Substitutions in an antibody Fv directed at a Bacteroidota thioesterase domain-containing protein

The target was a thioesterase domain-containing protein from Bacteroidota: MKNHFKKLEEMYLKANINSIVFDSSTILIKEGEAKISLNVSEKYFHALGAIHGCVYFKLLDDAAYFSVSSIVKDYFILTTSFQINILKPVKRGQIHAIGKVKFSSKNLFTAQSSLFNEQGVEVAFGTGNFVLSKSELTKNIGY

The starting Fv, numbered sequentially along each chain, was: VH: QVQLQQPGAEVVKPGASVRLSCKASGYTSKYHEMNWVKQRPGQGLEWIGNIIPKYGTINHNEKFKSKATLTADTSSSTAYMQLSSLTSDDSAVYYCARGLGLINYFGYWGQGTTLTVSS VL: DVQMTQSPASLSVSVGETVTITCRASENILKNVAWYQQKQGKSPQLLVYAMNRLAAGVPSRFSGSGSGTQYSLKINSLQSEDFGSYYCQHVSADSVTFGSGTKLEIK

Backbone model:
Amino acid sequence: MKNHFKKLEEMYLKANINSIVFDSSTILIKEGEAKISLNVSEKYFHALGAIHGCVYFKLLDDAAYFSVSSIVKDYFILTTSFQINILKPVKRGQIHAIGKVKFSSKNLFTAQSSLFNEQGVEVAFGTGNFVLSKSELTKNIGY
Amino acid sequence: QVQLQQPGAEVVKPGASVRLSCKASGYTSKYHEMNWVKQRPGQGLEWIGNIIPKYGTINHNEKFKSKATLTADTSSSTAYMQLSSLTSDDSAVYYCARGLGLINYFGYWGQGTTLTVSS
Amino acid sequence: DVQMTQSPASLSVSVGETVTITCRASENILKNVAWYQQKQGKSPQLLVYAMNRLAAGVPSRFSGSGSGTQYSLKINSLQSEDFGSYYCQHVSADSVTFGSGTKLEIK
């Protein structure tokens, strides 16, 4: 299990979206839980000077996704739906997401996630549904 | 302004128990892990464990699992650590600490409680 | 369980010198490392987190580096206020491990 978590962390950090676009990302995984951090940067801003809605979704989905992936061996999972609630703007500092598995079955999974600003205030939260895929976790995708 | 308030000193007898406190202010404390760190005189830092106050989720350093009991009271924003069966090895400064965010890079520290176990 | 081996245990140096303190992890820790300074009688203070990010208010003469199992804290052009003890830290999802510490003393 710990080897699986470290492989998932490495896969996350090697993926181009995280290594190139969200390049200050960190991730820590344990059974049923993932924590992700990101330093806010102006490159993430919409026209009014706060992080774009897609940044909230990305962090919430990733945290929920990897909380599920922590309990799923050998196969990649896929997000099928994700509902978010954006509560507060974010303009600076470090933001943190935590995802936790809520429900699991043979092929279907539900996880919840929350996003906090540097002051510890919840700025967004969401719920995602995930399915098992037939794509294997392999070294050539960074696992 | 994040603040972690600890009593300055506690003196207790061997074999007794003590409950150390850490009162948090300046943030929503119930969602963030509160950590405890031990430092004996002239010695390094040892992590004891942490608690998420809202969920009661606990992580322990295995060395302290039977020695330290972690609890929290979200209504008072206070975390507690009870140390049992005290010996002279338990004489130390005990810090509470919180990460900058959800990851335990300790940006915030209490001033520490000096525990003296004395006959 | 990750073990953090910190070296040197103590170091005697003069103001203006450059110092490097190292930590070796027992396994790859994916840059999940922080560094702390502790002055005599005071609480520790965070210097560097996530391997190379300076905490708020920390002077730029401090820097962190490393990857895999080897990590370093560098202090350029030591100031008199930099003497004290330094600790590395590894963090995971469910645990924290400190190095044994380095005492930095005036020569």

All structures, and all gains, losses and ties in binding, were computational estimates rather than measurements.

The first mutant changed light-chain aspartate 94 to glutamate in CDR-L3, where the aspartate only grazed target Lys30. Checked in silico, the substitution made no real difference, and the parent sequence was retained. The longer side chain lay against Lys30, but an exposed contact with a flexible lysine was probably worth little.

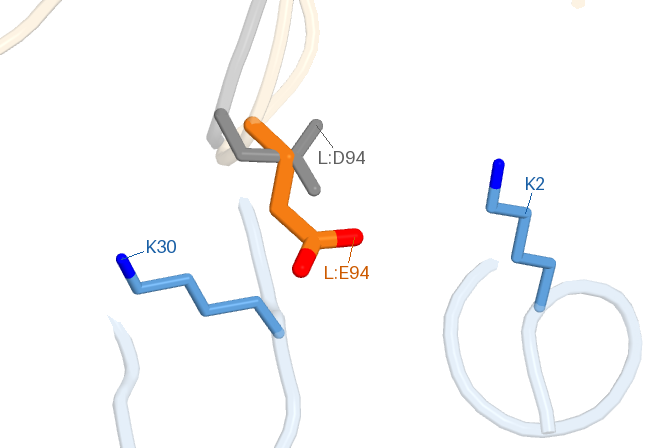
Light-chain aspartate 94 (gray) to glutamate (orange), with target Lys2 and Lys30 (blue). Each close-up shows one of several predicted models, with close polar atoms joined by dashes; some don't hold up in repeat predictions, and the text doesn't count them.

Next came heavy-chain glycine 101 to tyrosine, at a CDR-H3 position that scarcely reached target His96. According to the model, affinity probably did not change, and the glycine stayed. The tyrosine packed against target His96 and Glu118 and hydrogen-bonded to the latter, while light-chain Leu30 and Arg53 gained contacts. Why these brought no benefit was unclear.

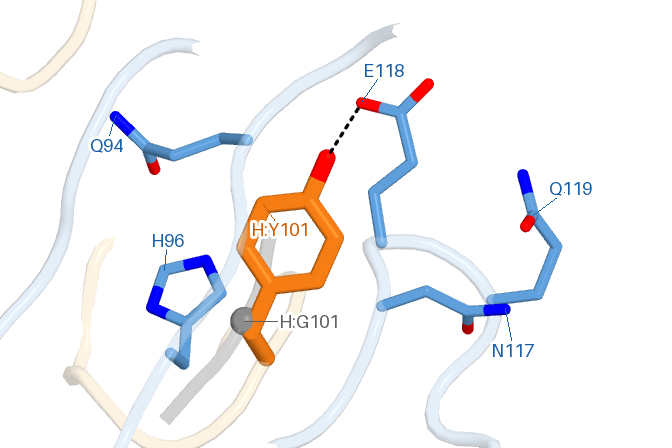
Heavy-chain glycine 101 to tyrosine, with target Gln94, His96 and Glu118.

In the same loop, heavy-chain isoleucine 103, which rested on target Leu28, was changed to tyrosine. Predicted binding moved in neither direction, so the parent sequence stood. The ring packed against target Thr26, Leu28 and Lys35, and the tyrosine hydrogen-bonded to Thr26 and to the backbone of Thr26, Ile27 and Lys35. These bonds may only have repaid the cost of stripping water from the hydroxyl.

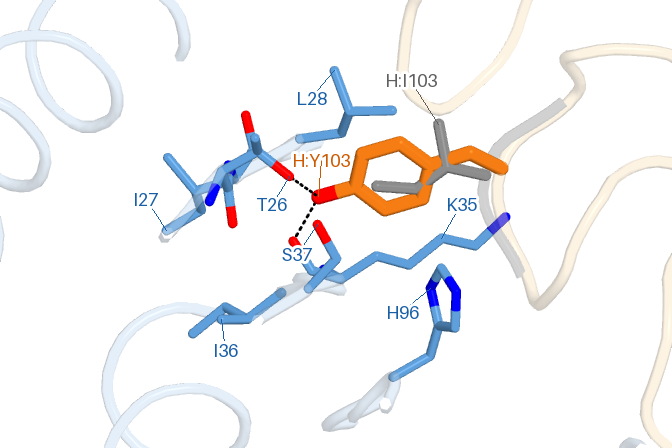
Heavy-chain isoleucine 103 to tyrosine, with target Thr26, Ile27, Leu28 and Lys35.

Changing heavy-chain tyrosine 27 to arginine replaced a CDR-H1 residue that brushed target Gln119. With arginine in place, the binder was predicted to match the parent sequence, which was kept. The arginine leaned more fully on Gln119, a contact probably too peripheral to matter.

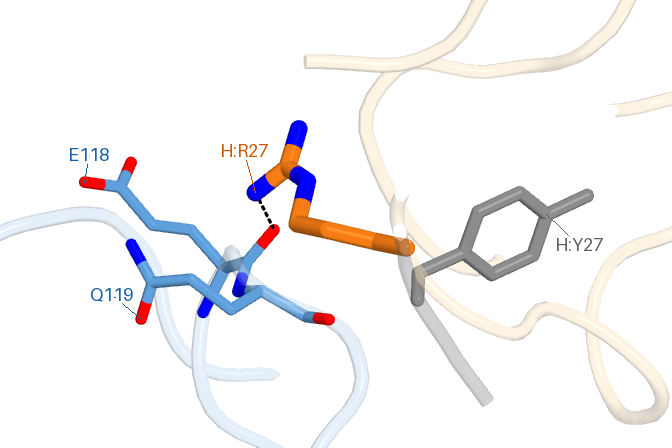
Heavy-chain tyrosine 27 to arginine, with target Glu118 and Gln119.

In CDR-H2, heavy-chain asparagine 59, hydrogen-bonded to target Lys30, was changed to threonine. Following the substitution, the complex showed unchanged computed binding, and the asparagine remained. Threonine made no lasting contact with the target, suggesting that the hydrogen bond was dispensable.

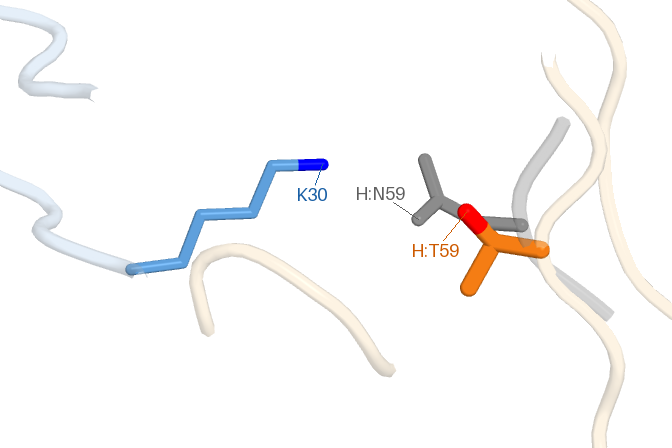
Heavy-chain asparagine 59 to threonine, with target Lys30.

Light-chain arginine 53 to leucine removed the charge from a CDR-L2 residue lying against target Ser24. In silico this looked like an even trade, and it was not adopted. The leucine just reached target Asn39, and heavy-chain Ile103 gained packing on target Lys35. The Ser24 contact apparently contributed little.

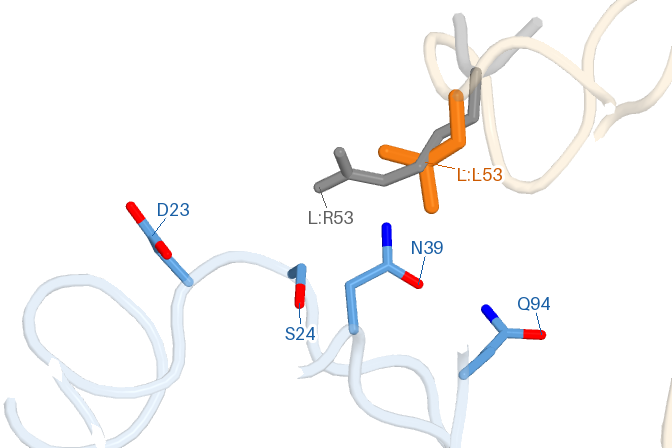
Light-chain arginine 53 to leucine, with target Ser24 and Asn39.

Heavy-chain isoleucine 103, still resting on target Leu28, was then changed to phenylalanine. The model indicated that this probably raised affinity, and the mutant became the parent sequence. The ring spread across target Thr26, Leu28, Lys35, Ile36, Ser37 and His96, while heavy-chain Tyr27 settled against target Gln119 and Gly120. A flat ring seemed to suit this surface of strands, and unlike tyrosine it had no hydroxyl to bury.

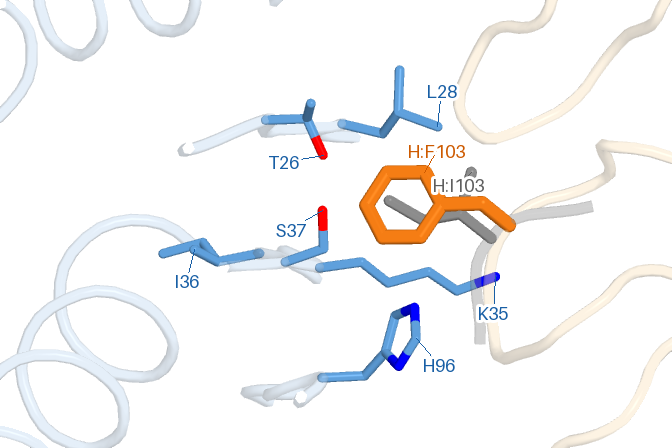
Heavy-chain isoleucine 103 to phenylalanine, with target Thr26, Leu28, Lys35, Ile36, Ser37 and His96.

The next substitution, light-chain isoleucine 29 to glutamate, fell in CDR-L1, where the isoleucine had marginal contact with target Lys6. Predicted binding went sharply downward, and the mutant was discarded. The glutamate skirted target Lys6 and Glu10. Light-chain Leu30 lost its packing on Lys6 and heavy-chain Tyr27 lost its contacts, although others formed elsewhere. Repulsion from Glu10 may have contributed, as may the loss of a hydrophobic side chain that commonly anchors this loop.

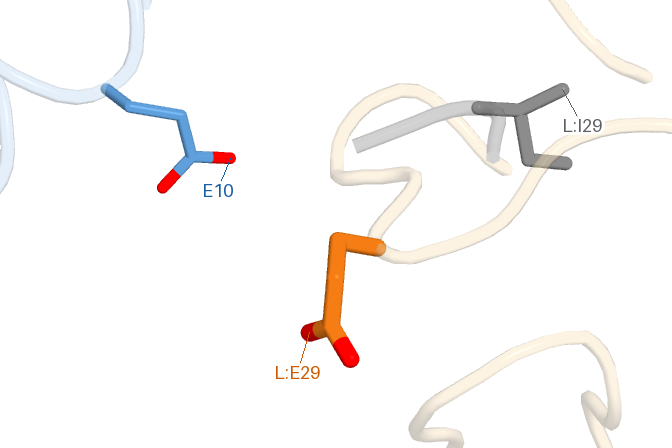
Light-chain isoleucine 29 to glutamate, with target Glu10 and the old binder overlaid on the new pose.

Changing heavy-chain phenylalanine 103 to leucine put an aliphatic side chain where the ring had stretched from target Thr26 and Leu28 to His96. With leucine in place, the binder was predicted to fall far short of the parent sequence, so phenylalanine stayed. Only the His96 contact survived. Like isoleucine, leucine apparently could not cover the patch, and hydrophobicity alone was not enough.

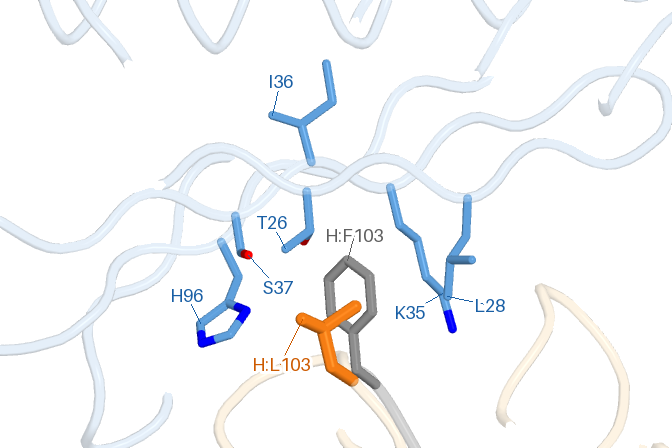
Heavy-chain phenylalanine 103 to leucine, with target Thr26, Leu28, Lys35, Ile36, Ser37 and His96.

In CDR-H1, heavy-chain tyrosine 31, which packed against target Phe116, was changed to threonine. The resulting complex showed improved computed binding, and the substitution was carried forward. Threonine had no persistent target contact, and heavy-chain Tyr27 left target Gln119 and Gly120. However, heavy-chain Leu102 gained a backbone hydrogen bond to target His96, and light-chain Arg53 met target Gly93. Removing the bulky ring may have let neighboring loops seat better.

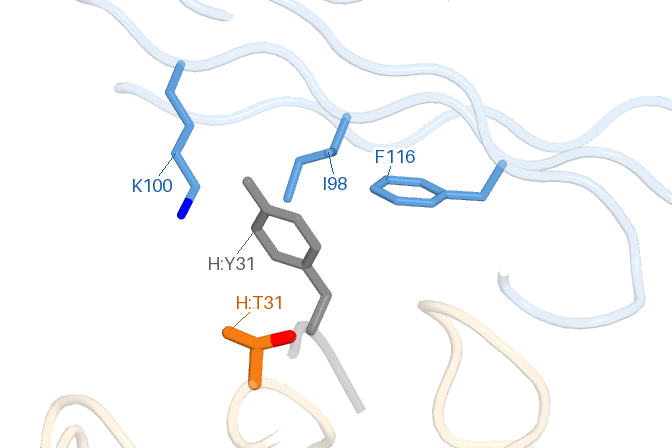
Heavy-chain tyrosine 31 to threonine, with target Ile98, Lys100 and Phe116.

Light-chain asparagine 32 to histidine enlarged a CDR-L1 residue that lightly touched target Thr26, Ile27 and Leu28. Evaluated in silico, it looked like a step down, and the parent sequence was retained. The histidine hydrogen-bonded to the Ile27 backbone and packed against Leu28, and heavy-chain Phe103 gained contact with Thr26 and Ile27. Meanwhile, heavy-chain Leu102 lost its bond to target His96, and light-chain Arg53 left target Gly93. The added bulk may have shifted the fit at a net cost.

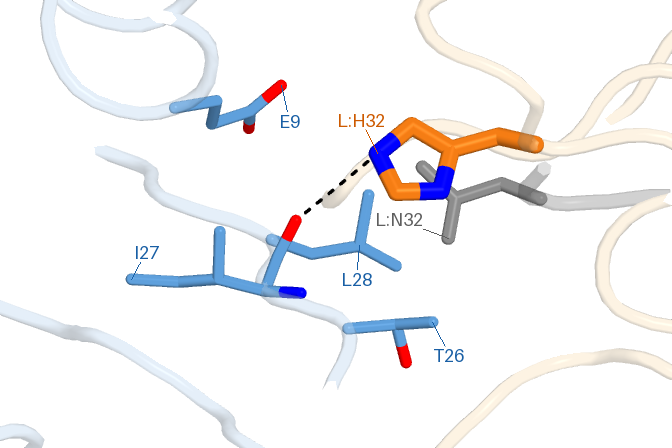
Light-chain asparagine 32 to histidine, with target Thr26, Ile27 and Leu28.

In CDR-L3, light-chain valine 91, at the edge of contact with target Leu28, was changed to isoleucine. By the model's estimate, affinity probably rose, and this mutant became the parent sequence. Isoleucine packed properly against Leu28. Its extra carbon presumably closed a small hydrophobic gap while preserving the branched shape of valine.

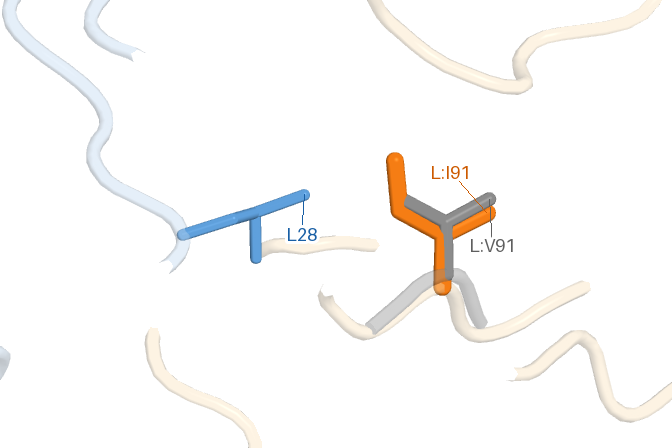
Light-chain valine 91 to isoleucine, with target Leu28.

That same residue, light-chain isoleucine 91, now seated on target Leu28, was changed to tyrosine. The predicted direction was downward, so isoleucine was kept. Tyrosine also packed against Leu28, and heavy-chain Phe103 and Tyr105 gained contacts. Lost were the bond from heavy-chain Leu102 to target His96, the packing of light-chain Leu30 on target Leu13, and a salt bridge from light-chain Arg53 to target Glu118. The site seemingly had room for an extra carbon but not for a ring.

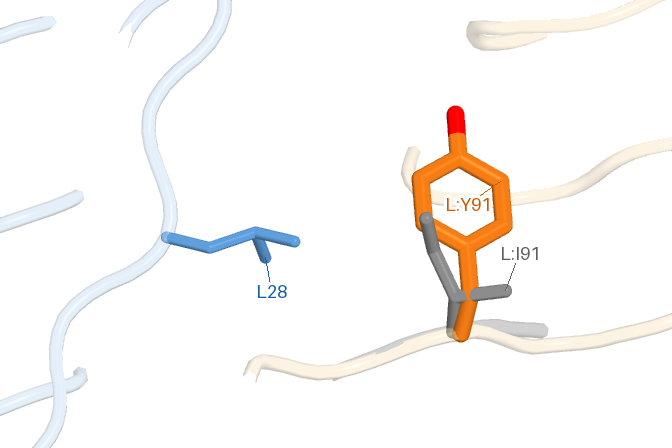
Light-chain isoleucine 91 to tyrosine, with target Leu28.

Heavy-chain threonine 28 to valine altered a CDR-H1 residue with no stable target contact. With valine in place, the binder was expected to equal the parent sequence, which stood. Valine likewise stayed clear of the target. Heavy-chain Tyr27 regained target Gln119 and Gly120, while light-chain Arg53 lost its salt bridge, changes that were presumably minor or offsetting.

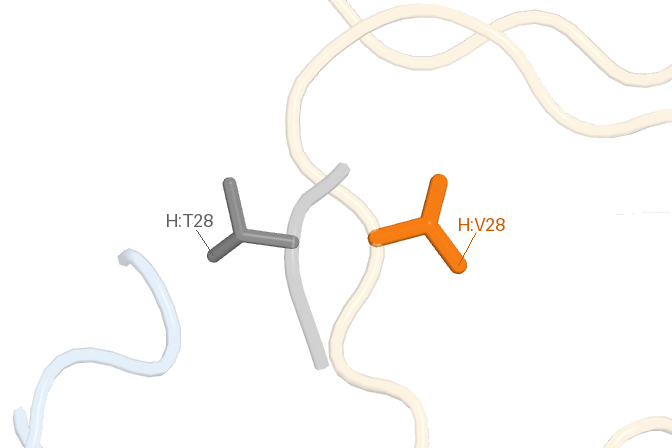
Heavy-chain threonine 28 to valine, with no target residue near enough to draw.

Heavy-chain glycine 101, in faint contact with target His96, was changed to asparagine. Afterward, the modelled complex bound about as before, and glycine was retained. Asparagine packed against His96, but heavy-chain Leu102 lost its backbone bond to that residue. As with tyrosine, a side chain here added contact without evident benefit, and losing that bond did not by itself imply weaker predicted binding.

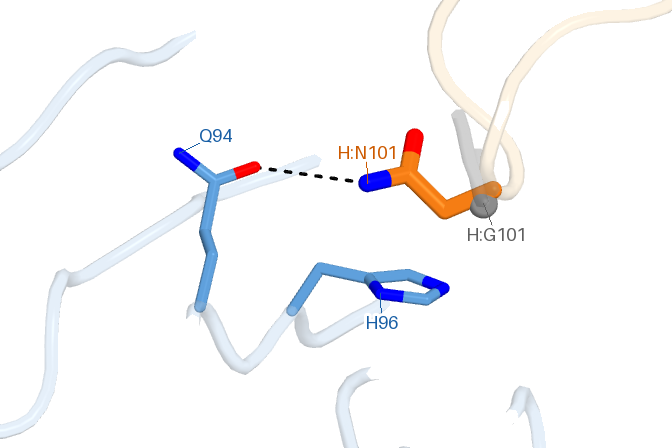
Heavy-chain glycine 101 to asparagine, with target Gln94 and His96.

The best design combined heavy-chain isoleucine 103 to phenylalanine, heavy-chain tyrosine 31 to threonine and light-chain valine 91 to isoleucine. It was predicted to bind far better than the starting Fv, with a confidently modelled interface, and its sequence was: VH: QVQLQQPGAEVVKPGASVRLSCKASGYTSKTHEMNWVKQRPGQGLEWIGNIIPKYGTINHNEKFKSKATLTADTSSSTAYMQLSSLTSDDSAVYYCARGLGLFNYFGYWGQGTTLTVSS VL: DVQMTQSPASLSVSVGETVTITCRASENILKNVAWYQQKQGKSPQLLVYAMNRLAAGVPSRFSGSGSGTQYSLKINSLQSEDFGSYYCQHISADSVTFGSGTKLEIK

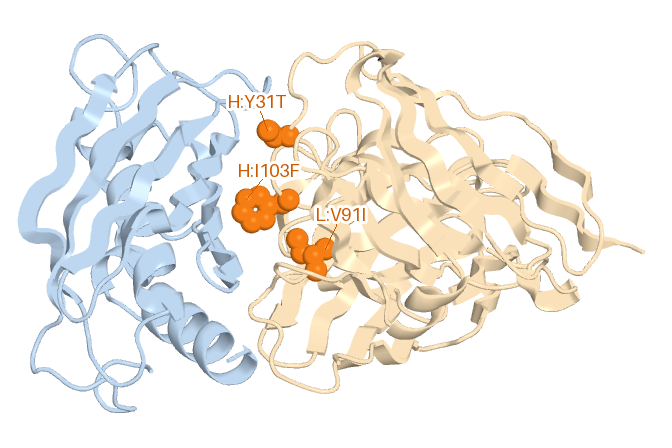
The final complex, with the target pale blue, the binder pale orange and the substituted side chains as orange spheres.

The predictions favored close hydrophobic packing on the target's strands. Heavy-chain position 103 did best as phenylalanine, covering target Leu28, Lys35, Ile36, Ser37 and His96. Light-chain position 91 did best as isoleucine, joining light-chain Ala93 on Leu28, while heavy-chain position 31 fared better as a small threonine than as tyrosine.

Other contacts in the final model were not tested by substitution. Heavy-chain Leu102 packed against target Lys35, His96 and Ile98 and made backbone hydrogen bonds to Lys35 and His96. Heavy-chain Glu33 and light-chain Glu27 formed salt bridges with target Lys35 and Lys6, respectively, and light-chain Leu30 lay along the target helix from Lys6 to Leu13.

The predictions argued against glutamate at light-chain 29, leucine at heavy-chain 103, and the bulkier rings tried at light-chain 32 and 91. Added polar contacts at the rim brought no computed gain, and the target appeared to favor side chains sized to fit around Leu28.